# Nanobody design against a MarR family regulator

The target is a MarR family DNA-binding transcriptional regulator from Micrococcales, or possibly one domain of it.

Target sequence: MTQPRWLDQEQQRHWRSLLEGCWSLFEALGRDLEEAAELSMNEYEVLVRLSESEDRALRMSALADQVVSSRSRLTHTVRRMESAGLVERRTSCDDGRGVDCVLTDAGYDRLVAAAPAHVESVRRRLVDVLTPEQLTAVGEAFERVTLELEADHQDE

Starting nanobody, numbered sequentially along the chain: QVQLVETGGGLVQTGGSLRLSCKASGRTFTIFTMGWFRQAPGKERDFVAKILWSDGSTTYADSVKGRFTISRDNASNMVYLLMNNLKPEDTAVYYCAARVYLDNEFGSFSLKTYWGQGTQVTVSS

The two are predicted to dock like this:
């Protein structure tokens, strides 16, 4: 039986800083977005994904593959957004059994209105706080992390 | 949107070599990774190799390690697959894939996957 490779004191310090920093950062970004635009971060992500898609629509399964949240959480988020008029769900033309999520004009307008405040929040809370060297190091570090996490799903 | 165009496929004898190329083009984007997958008749699409765009780190499927080399040219948005010591088992349609960050007007980048149309590689005995 292999024993765990415990973090040393310096590794533990950086891990704690990363963990608390990330939680605090995303909490602050979410608060700023909710205050400025009455959108959650999850809702904003859905609006962005749809806006980037051909005809501003994605199969619900394709949308689920592109967002971080779980499928059940995504379904609840989309239902709320549909009730607010930001998106619509329709039976897919392609196979008749799939469900498409379609961005409405109101949803697109909401996204356009929210974007400046969200970008300013990201700058204020992260990008402008770091030196250029720090921002580069963080970006490159998380590219490595993302690559390793994708390797866990490569056989898919 | 991003388009991927593969070239370099063809017919080759066992033990031979081929070099595949793929160019990514389109509106403003930043490449995260590019890579190659293959699909043999009656089989599922399998990973072959990929390369992290920022530092050139490579990953290979076990079946091709030591025989295939992936490389990139940042300036031209090209990825290459040099295939040496080819075997009949390497016969497949080879697909280029790219994971990219797309610019958008919302101050946020989405990581999206694009696929090429594929190029046939046939290795005869």
């Amino acid at each position: 039986m292999t024993q765990p490779r415990w973090l040393d004191q310096e590794q533990q310090r950086h891990w704690r800083s990363l963990l608390e920093g990330c939680w605090s950062l995303f909490e602050a970004l979410g608060r700023d977005l909710e205050e400025a635009a009455e959108l959650s971060m999850n809702e904003y992500e859905v609006l962005v994904r749809l806006s980037e898609s051909e005809d501003r629509a994605l199969r619900m399964s394709a949308l689920a593959d592109q967002v971080v949240s779980s499928r059940s959480r995504l379904t609840h988020t989309v239902r709320r957004m549909e009730s607010a008029g930001l998106v619509e769900r329709r039976t897919s033309c392609d196979d008749g059994r799939g469900v498409d999520c379609v961005l409405t004009d109101a949803g697109y307008d909401r996204l356009v209105a929210a974007a400046p405040a969200h970008v300013e929040s990201v700058r204020r809370r992260l990008v402008d706080v770091l030196t250029p060297e720090q921002l580069t190091a963080v970006g490159e570090a998380f590219e490595r992390v993302t690559l390793e996490l994708e390797a866990d799903h490569q056989d898919e | 949107q991003v388009q991927l165009v593969e070239t370099g496929g063809g017919l080759v004898q066992t033990g031979g070599s081929l070099r595949l190329s793929c160019k990514a083009s389109g509106r403003t984007f930043t490449i995260f990774t590019m890579g190659w997958f293959r699909q043999a008749p009656g089989k599922e699409r399998d990973f072959v190799a990929k390369i992290l765009w920022s530092d050139g780190s490579t990953t290979y499927a076990d079946s091709v390690k030591g025989r295939f080399t992936i490389s990139r040219d940042n300036a031209s948005n090209m990825v290459y697959l040099l295939m040496n010591n080819l075997k009949p088992e390497d016969t497949a349609v080879y697909y280029c894939a790219a994971r990219v960050y797309l610019d958008n007007e919302f101050g946020s980048f989405s990581l999206k996957t694009y696929w090429g149309q594929g190029t046939q590689v046939t290795v005869s005995s």

All structures and outcomes here come from computational prediction, not laboratory measurement.

## The CDR2 and CDR3 loops

Q: In the binder's CDR2, Leu52 grazes target Arg144 and Leu147, Ser54 hydrogen-bonds to target Glu143, and Asp55 forms a salt bridge with Arg144. What does Leu52→Lys/Ser54→Ala/Asp55→Ser do?

A: It ranks far lower than the starting design and has no reliable pose. Removing two polar partners while adding positive charge near Arg144 probably disrupts this patch.

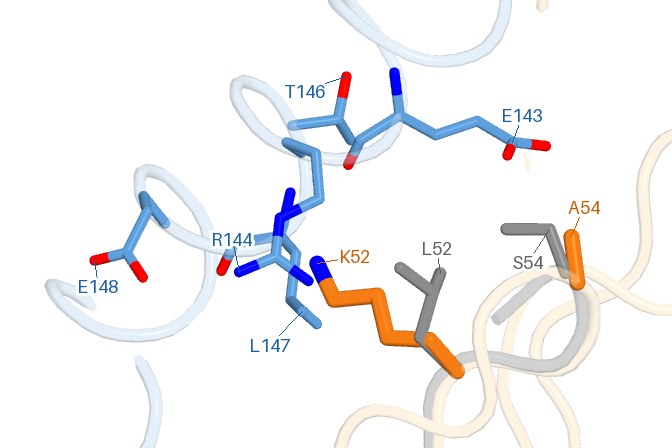
Leu52→Lys/Ser54→Ala overlaid on the starting pose near target Glu143, Arg144 and Leu147, with old side chains gray, new ones orange and target residues blue. The close-ups each come from a single predicted structure, whose polar contacts are dashed; some don't hold up in repeat predictions, and the text doesn't count them.

Q: In CDR3, binder Gly107 brushes target Val119, while Ser110 hydrogen-bonds to target Arg49 and Glu52. How does Gly107→Pro/Ser110→Thr fare?

A: It is inferior by the score. Pro107 packs against target His118 and Val119 and makes a backbone hydrogen bond to Tyr44, but Thr110 keeps only the Arg49 bond. Proline's rigidity may strain the loop.

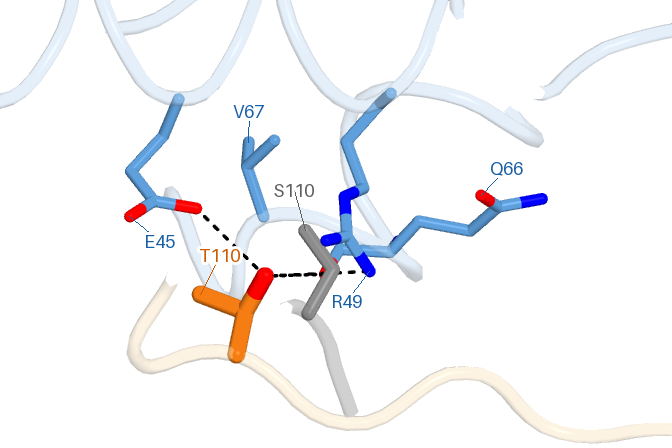
Ser110→Thr near target Arg49, with the old binder overlaid on the new pose.

Q: Binder Thr59 in CDR2 has no steady contact. In CDR3, Arg99 forms a salt bridge with target Glu150, and Ser108 skims target Glu52. What about Thr59→Leu/Arg99→Gln/Ser108→Phe?

A: This variant ranks higher and becomes the current lead. Phe108 packs against target Tyr44, Leu59 meets Ala151, and Gln99 hydrogen-bonds to Glu150, which also gains a salt bridge from binder Lys50. Added hydrophobic packing plausibly helps, though no mutation is tested alone.

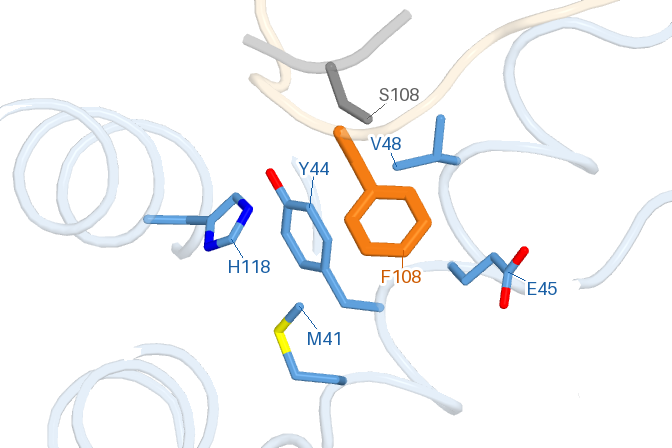
Ser108→Phe beside target Met41, Tyr44 and Glu45.

## CDR3 and its neighbours

Q: Binder Glu105 lightly touches target Ala115 and Val119, Gly107 brushes Val119, and Lys112 hydrogen-bonds to the backbone of target Glu52. What follows from Glu105→Ile/Gly107→Ala/Lys112→Tyr?

A: It is predicted to improve binding, and all three mutations join the current lead. Tyr112 lies against target Arg49, Glu52 and Gln66 and hydrogen-bonds to Glu52. Ala107 gains a backbone hydrogen bond to target His118, while Ile105 remains peripheral. Tyrosine likely suits this site because its ring covers long polar side chains while its hydroxyl can bond with them.

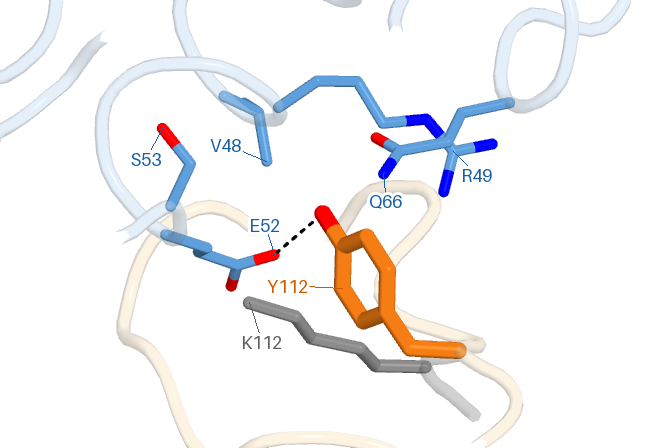
Lys112→Tyr among target Arg49, Glu52 and Gln66.

Q: Binder Leu59 now just reaches target Ala151, Gln99 bonds to target Glu150, and the Ala107 backbone bonds to target His118. Where does Leu59→Met/Gln99→His/Ala107→Thr rank?

A: About level with the current lead, which stays. Met59 packs against Ala151, His99 keeps a bond to Glu150, and Thr107 keeps the His118 bond while also contacting target Val119 and Val122. These positions seem to tolerate substitutions that preserve their hydrogen bonds.

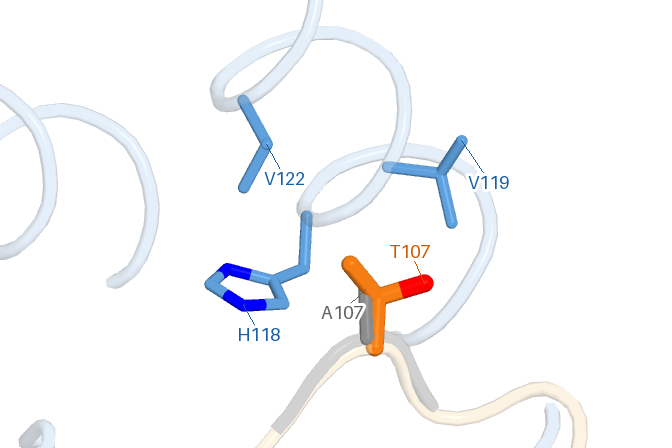
Ala107→Thr near target His118, Val119 and Val122.

Q: In CDR3, binder Leu102 rests on target Glu52, Ser110 grazes it, and Tyr112 bonds to it while covering Arg49 and Gln66. What does Leu102→Ala/Ser110→Asp/Tyr112→Phe do?

A: It is far inferior by the score, with no dependable pose. All three changes could hurt around Glu52: alanine offers less packing, aspartate brings a like charge, and phenylalanine lacks the hydroxyl.

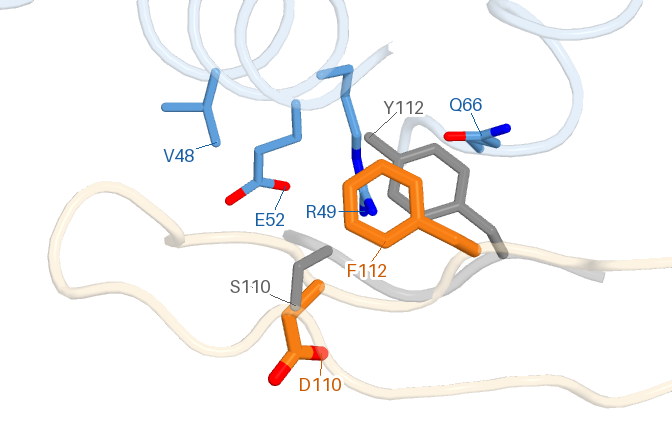
Ser110→Asp/Tyr112→Phe near target Arg49, Glu52 and Gln66.

Q: Binder Leu59 skims target Ala151, Ala107 bonds to target His118, and Phe108 now packs against target Met41, Tyr44 and Glu45. How does Leu59→Thr/Ala107→Gly/Phe108→Ser fare?

A: It ranks much lower, and its placement on the target is uncertain. Serine cannot replace the ring's broad surface, and glycine may loosen the loop, but their effects cannot be separated from that of Thr59.

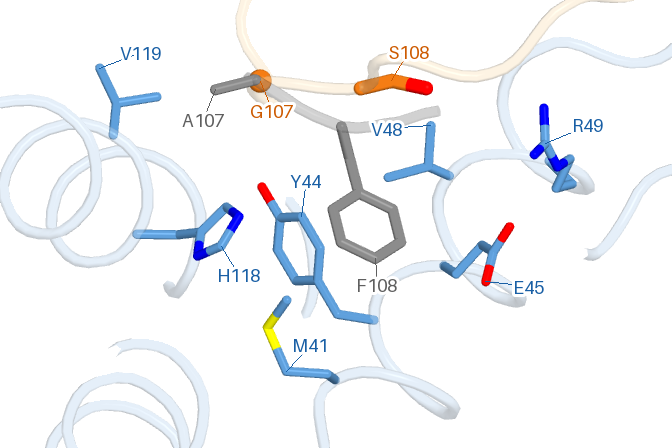
Ala107→Gly/Phe108→Ser near target Met41, Tyr44, Glu45 and His118.

Q: Binder Phe106 in CDR3 nestles among target Tyr44, Val48, Leu111 and Ala115, with a backbone hydrogen bond to Tyr44. Binder Ile105 and Ser110 make only glancing contacts. What about Ile105→Met/Phe106→Leu/Ser110→Gly?

A: It is predicted to impair binding substantially. Leu106 keeps the backbone bond but loses the packing, Met105 has no steady contact, and Gly110 only brushes target Arg49. Binder Ala107 also loses its bond to target His118. Leucine may be too small to anchor the loop in this hydrophobic pocket.

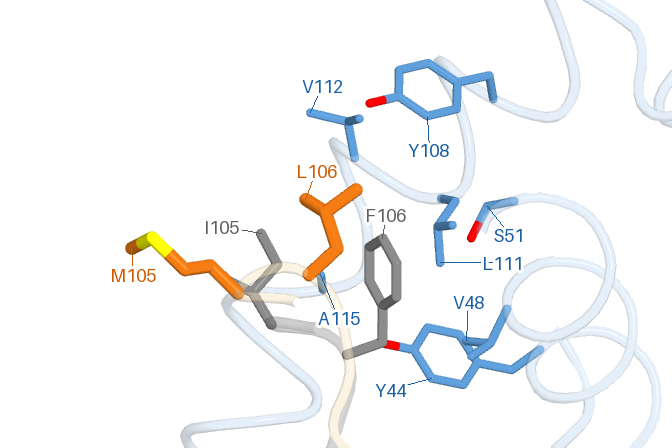
Ile105→Met/Phe106→Leu near target Tyr44, Val48, Leu111 and Ala115.

Q: Binder Thr33 in CDR1 grazes target Leu147, and Phe109 in CDR3 leans on target Glu45 and Val68. What comes of Thr33→Gln/Phe109→Glu?

A: The variant ranks far lower and yields no trustworthy pose. Replacing a ring with a negative charge beside Glu45 is a plausible cause, though the longer Gln33 might also crowd the interface.

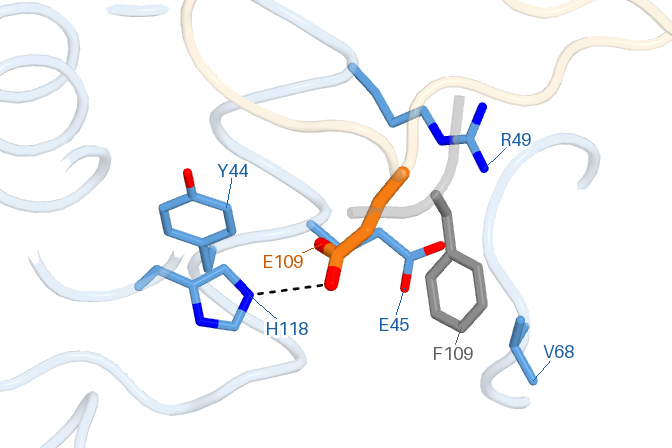
Phe109→Glu near target Glu45 and Val68.

Q: Binder Phe106 fills the pocket by target Tyr44, Phe109 contacts target Glu45 and Val68, and Tyr112 covers target Arg49, Glu52 and Gln66. Where does Phe106→Leu/Phe109→Pro/Tyr112→Arg land?

A: It is markedly inferior by the score. Leu106 only skims the pocket, Pro109 makes no lasting contact, and Arg112 just bonds to the Glu52 backbone. The bond to target His118 disappears too. Losing three aromatic rings probably leaves CDR3 poorly seated.

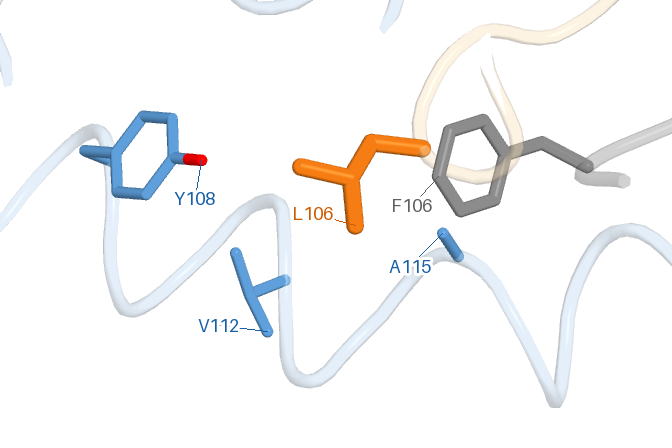
Phe106→Leu near target Tyr108, Val112 and Ala115, with the old binder overlaid on the new pose.

## Around target Arg144, Glu150 and Glu52

Q: Binder Ser57 in CDR2 hydrogen-bonds to target Arg144, and Gln99 to target Glu150. What does Ser57→Lys/Gln99→Arg do?

A: It is superior by the score and becomes the current lead. Arg99 restores the salt bridge with Glu150. Lys57 lays its long chain against target Arg144 and Leu147, despite bringing two positive charges close. The bridge and packing may outweigh that repulsion, so Lys57 itself is not necessarily beneficial.

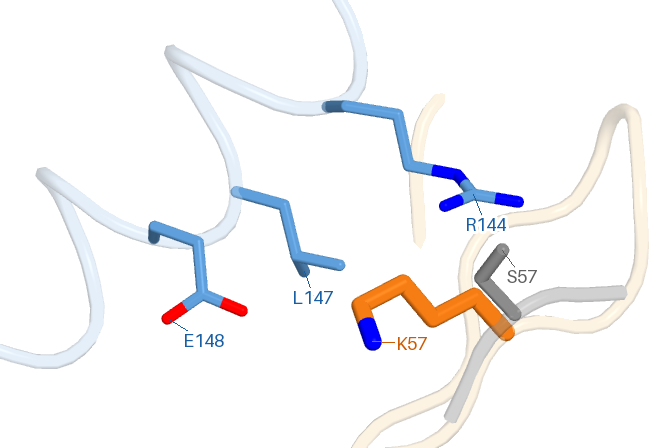
Ser57→Lys beside target Arg144, Leu147 and Glu148.

Q: Binder Ala107 bonds to target His118, and Tyr112 now bonds to both Arg49 and Glu52 on the target. How does Ala107→Gly/Tyr112→Lys compare?

A: It ranks far lower. Gly107 loses the His118 bond, Lys112 holds only the Glu52 backbone, and binder Phe106 stops packing against target Tyr44. Since Ile105 is still present, the earlier gain likely depended on Ala107, Tyr112 or both.

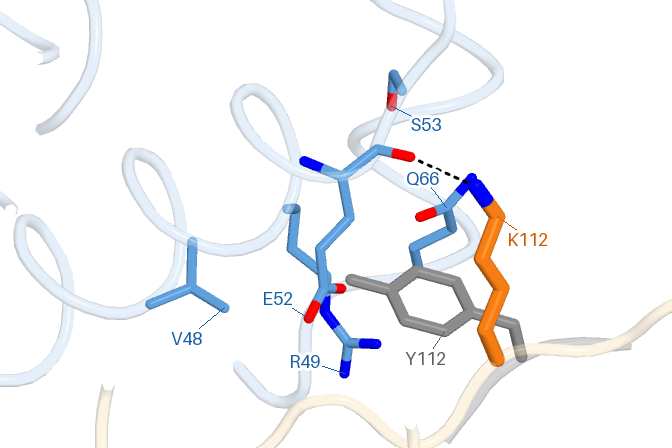
Tyr112→Lys near target Arg49, Glu52 and Gln66.

Q: Binder Phe106 occupies its pocket, Phe109 now lacks a steady contact, and the binder's Leu111 grazes target Arg49 and Glu150. What about Phe106→Arg/Phe109→Tyr/Leu111→Met?

A: It is predicted to impair binding severely. Tyr109 packs against target Tyr44 and Glu45, and the Met111 backbone bonds to Arg49. However, Arg106 packs only against target Val112 and Ala115, though its backbone bond survives, and binder Phe108 shifts toward target His118 and Val119. A charged side chain probably suits the pocket poorly.

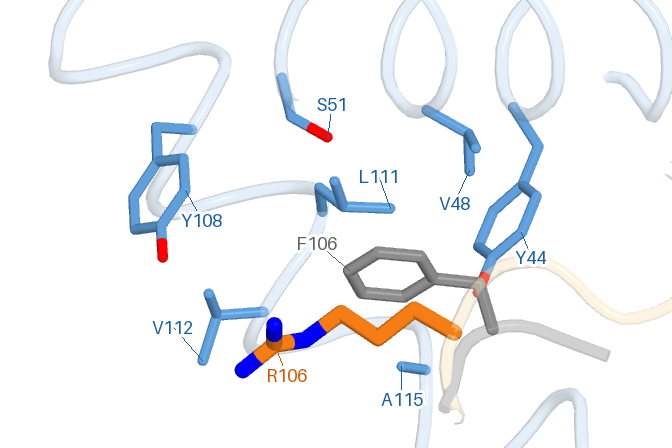
Phe106→Arg near target Tyr44, Val48, Leu111 and Ala115.

Q: Binder Arg99 pairs with target Glu150, and Tyr112 bonds to target Arg49 and Glu52. What is the effect of Arg99→Gly/Tyr112→Trp?

A: It ranks much lower, without a reliable pose. Glycine has no side chain to reach Glu150, and tryptophan is bulkier than tyrosine and lacks its hydroxyl. Either could be responsible.

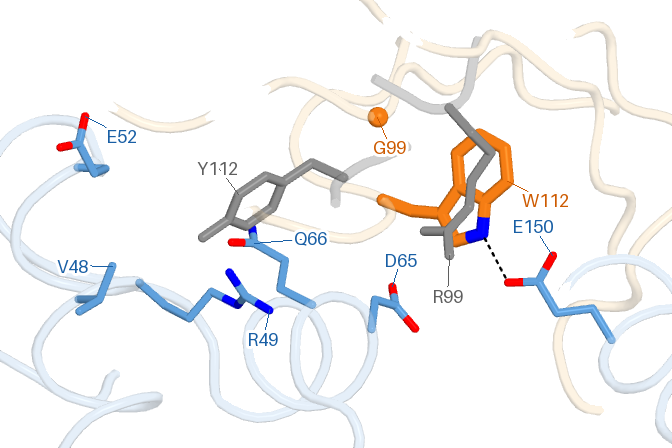
Arg99→Gly/Tyr112→Trp near target Glu150, Arg49 and Glu52.

## CDR2 against target Leu147

Q: Binder Leu52 now packs against target Glu143 and Leu147, and Leu59 against Leu147. How does Leu52→Ile/Leu59→Ile fare?

A: It is inferior by the score. Ile52 keeps only Leu147, Ile59 has no steady contact, and binder Ser54 and Asp55 lose their links to target Glu143 and Arg144. Isoleucine branches nearer the backbone, which may nudge CDR2 out of position.

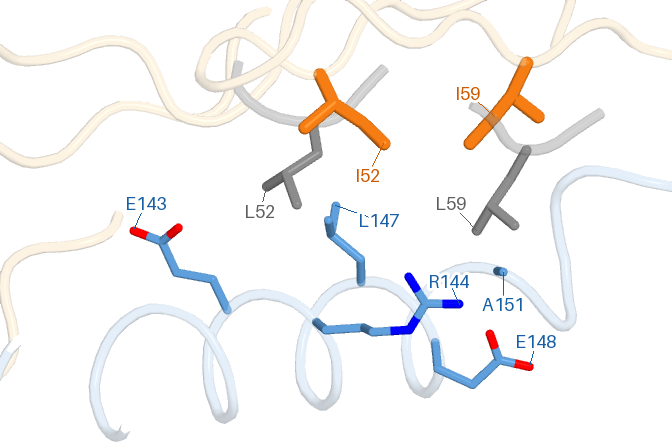
Leu52→Ile/Leu59→Ile near target Glu143, Arg144 and Leu147.

## What this target favors

The best design is the lead established by Ser57→Lys/Gln99→Arg. It differs from the start by Ser57→Lys/Thr59→Leu/Glu105→Ile/Gly107→Ala/Ser108→Phe/Lys112→Tyr, ranks far higher, and has a confidently predicted interface.

Final sequence: QVQLVETGGGLVQTGGSLRLSCKASGRTFTIFTMGWFRQAPGKERDFVAKILWSDGKTLYADSVKGRFTISRDNASNMVYLLMNNLKPEDTAVYYCAARVYLDNIFAFFSLYTYWGQGTQVTVSS

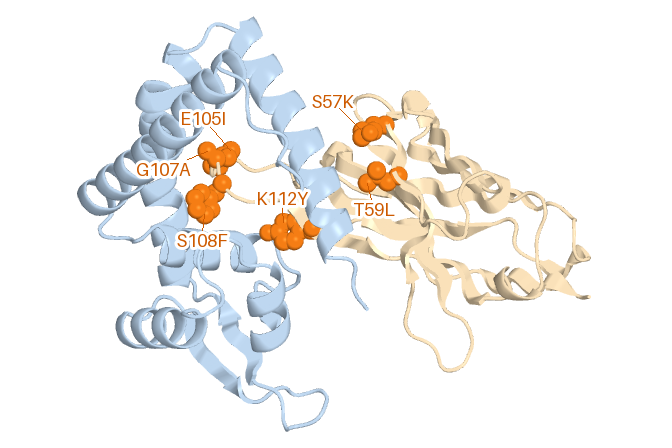
The final complex, with the target pale blue, the binder pale orange and side chains that differ from the start as orange spheres.

Although mutations were always tested in groups, the predictions favor an aromatic CDR3: Phe106 in the pocket of target Tyr44, Val48, Leu111 and Ala115, Phe108 against target Met41, Tyr44 and Glu45, and Tyr112 across target Arg49, Glu52 and Gln66. At binder position 107, alanine or threonine supports the backbone bond to target His118.

Along the target's C-terminal helix, they favor binder Ser54 for Glu143, Asp55 for Arg144, leucines at 52 and 59 against Leu147, and a hydrogen-bond donor at 99, probably arginine, for Glu150.

They disfavor replacing those three aromatics, putting glycine at binder position 99 or 107, using isoleucine at 52 and 59 together, and placing acidic side chains at 109 or 110, near target Glu45 and Glu52.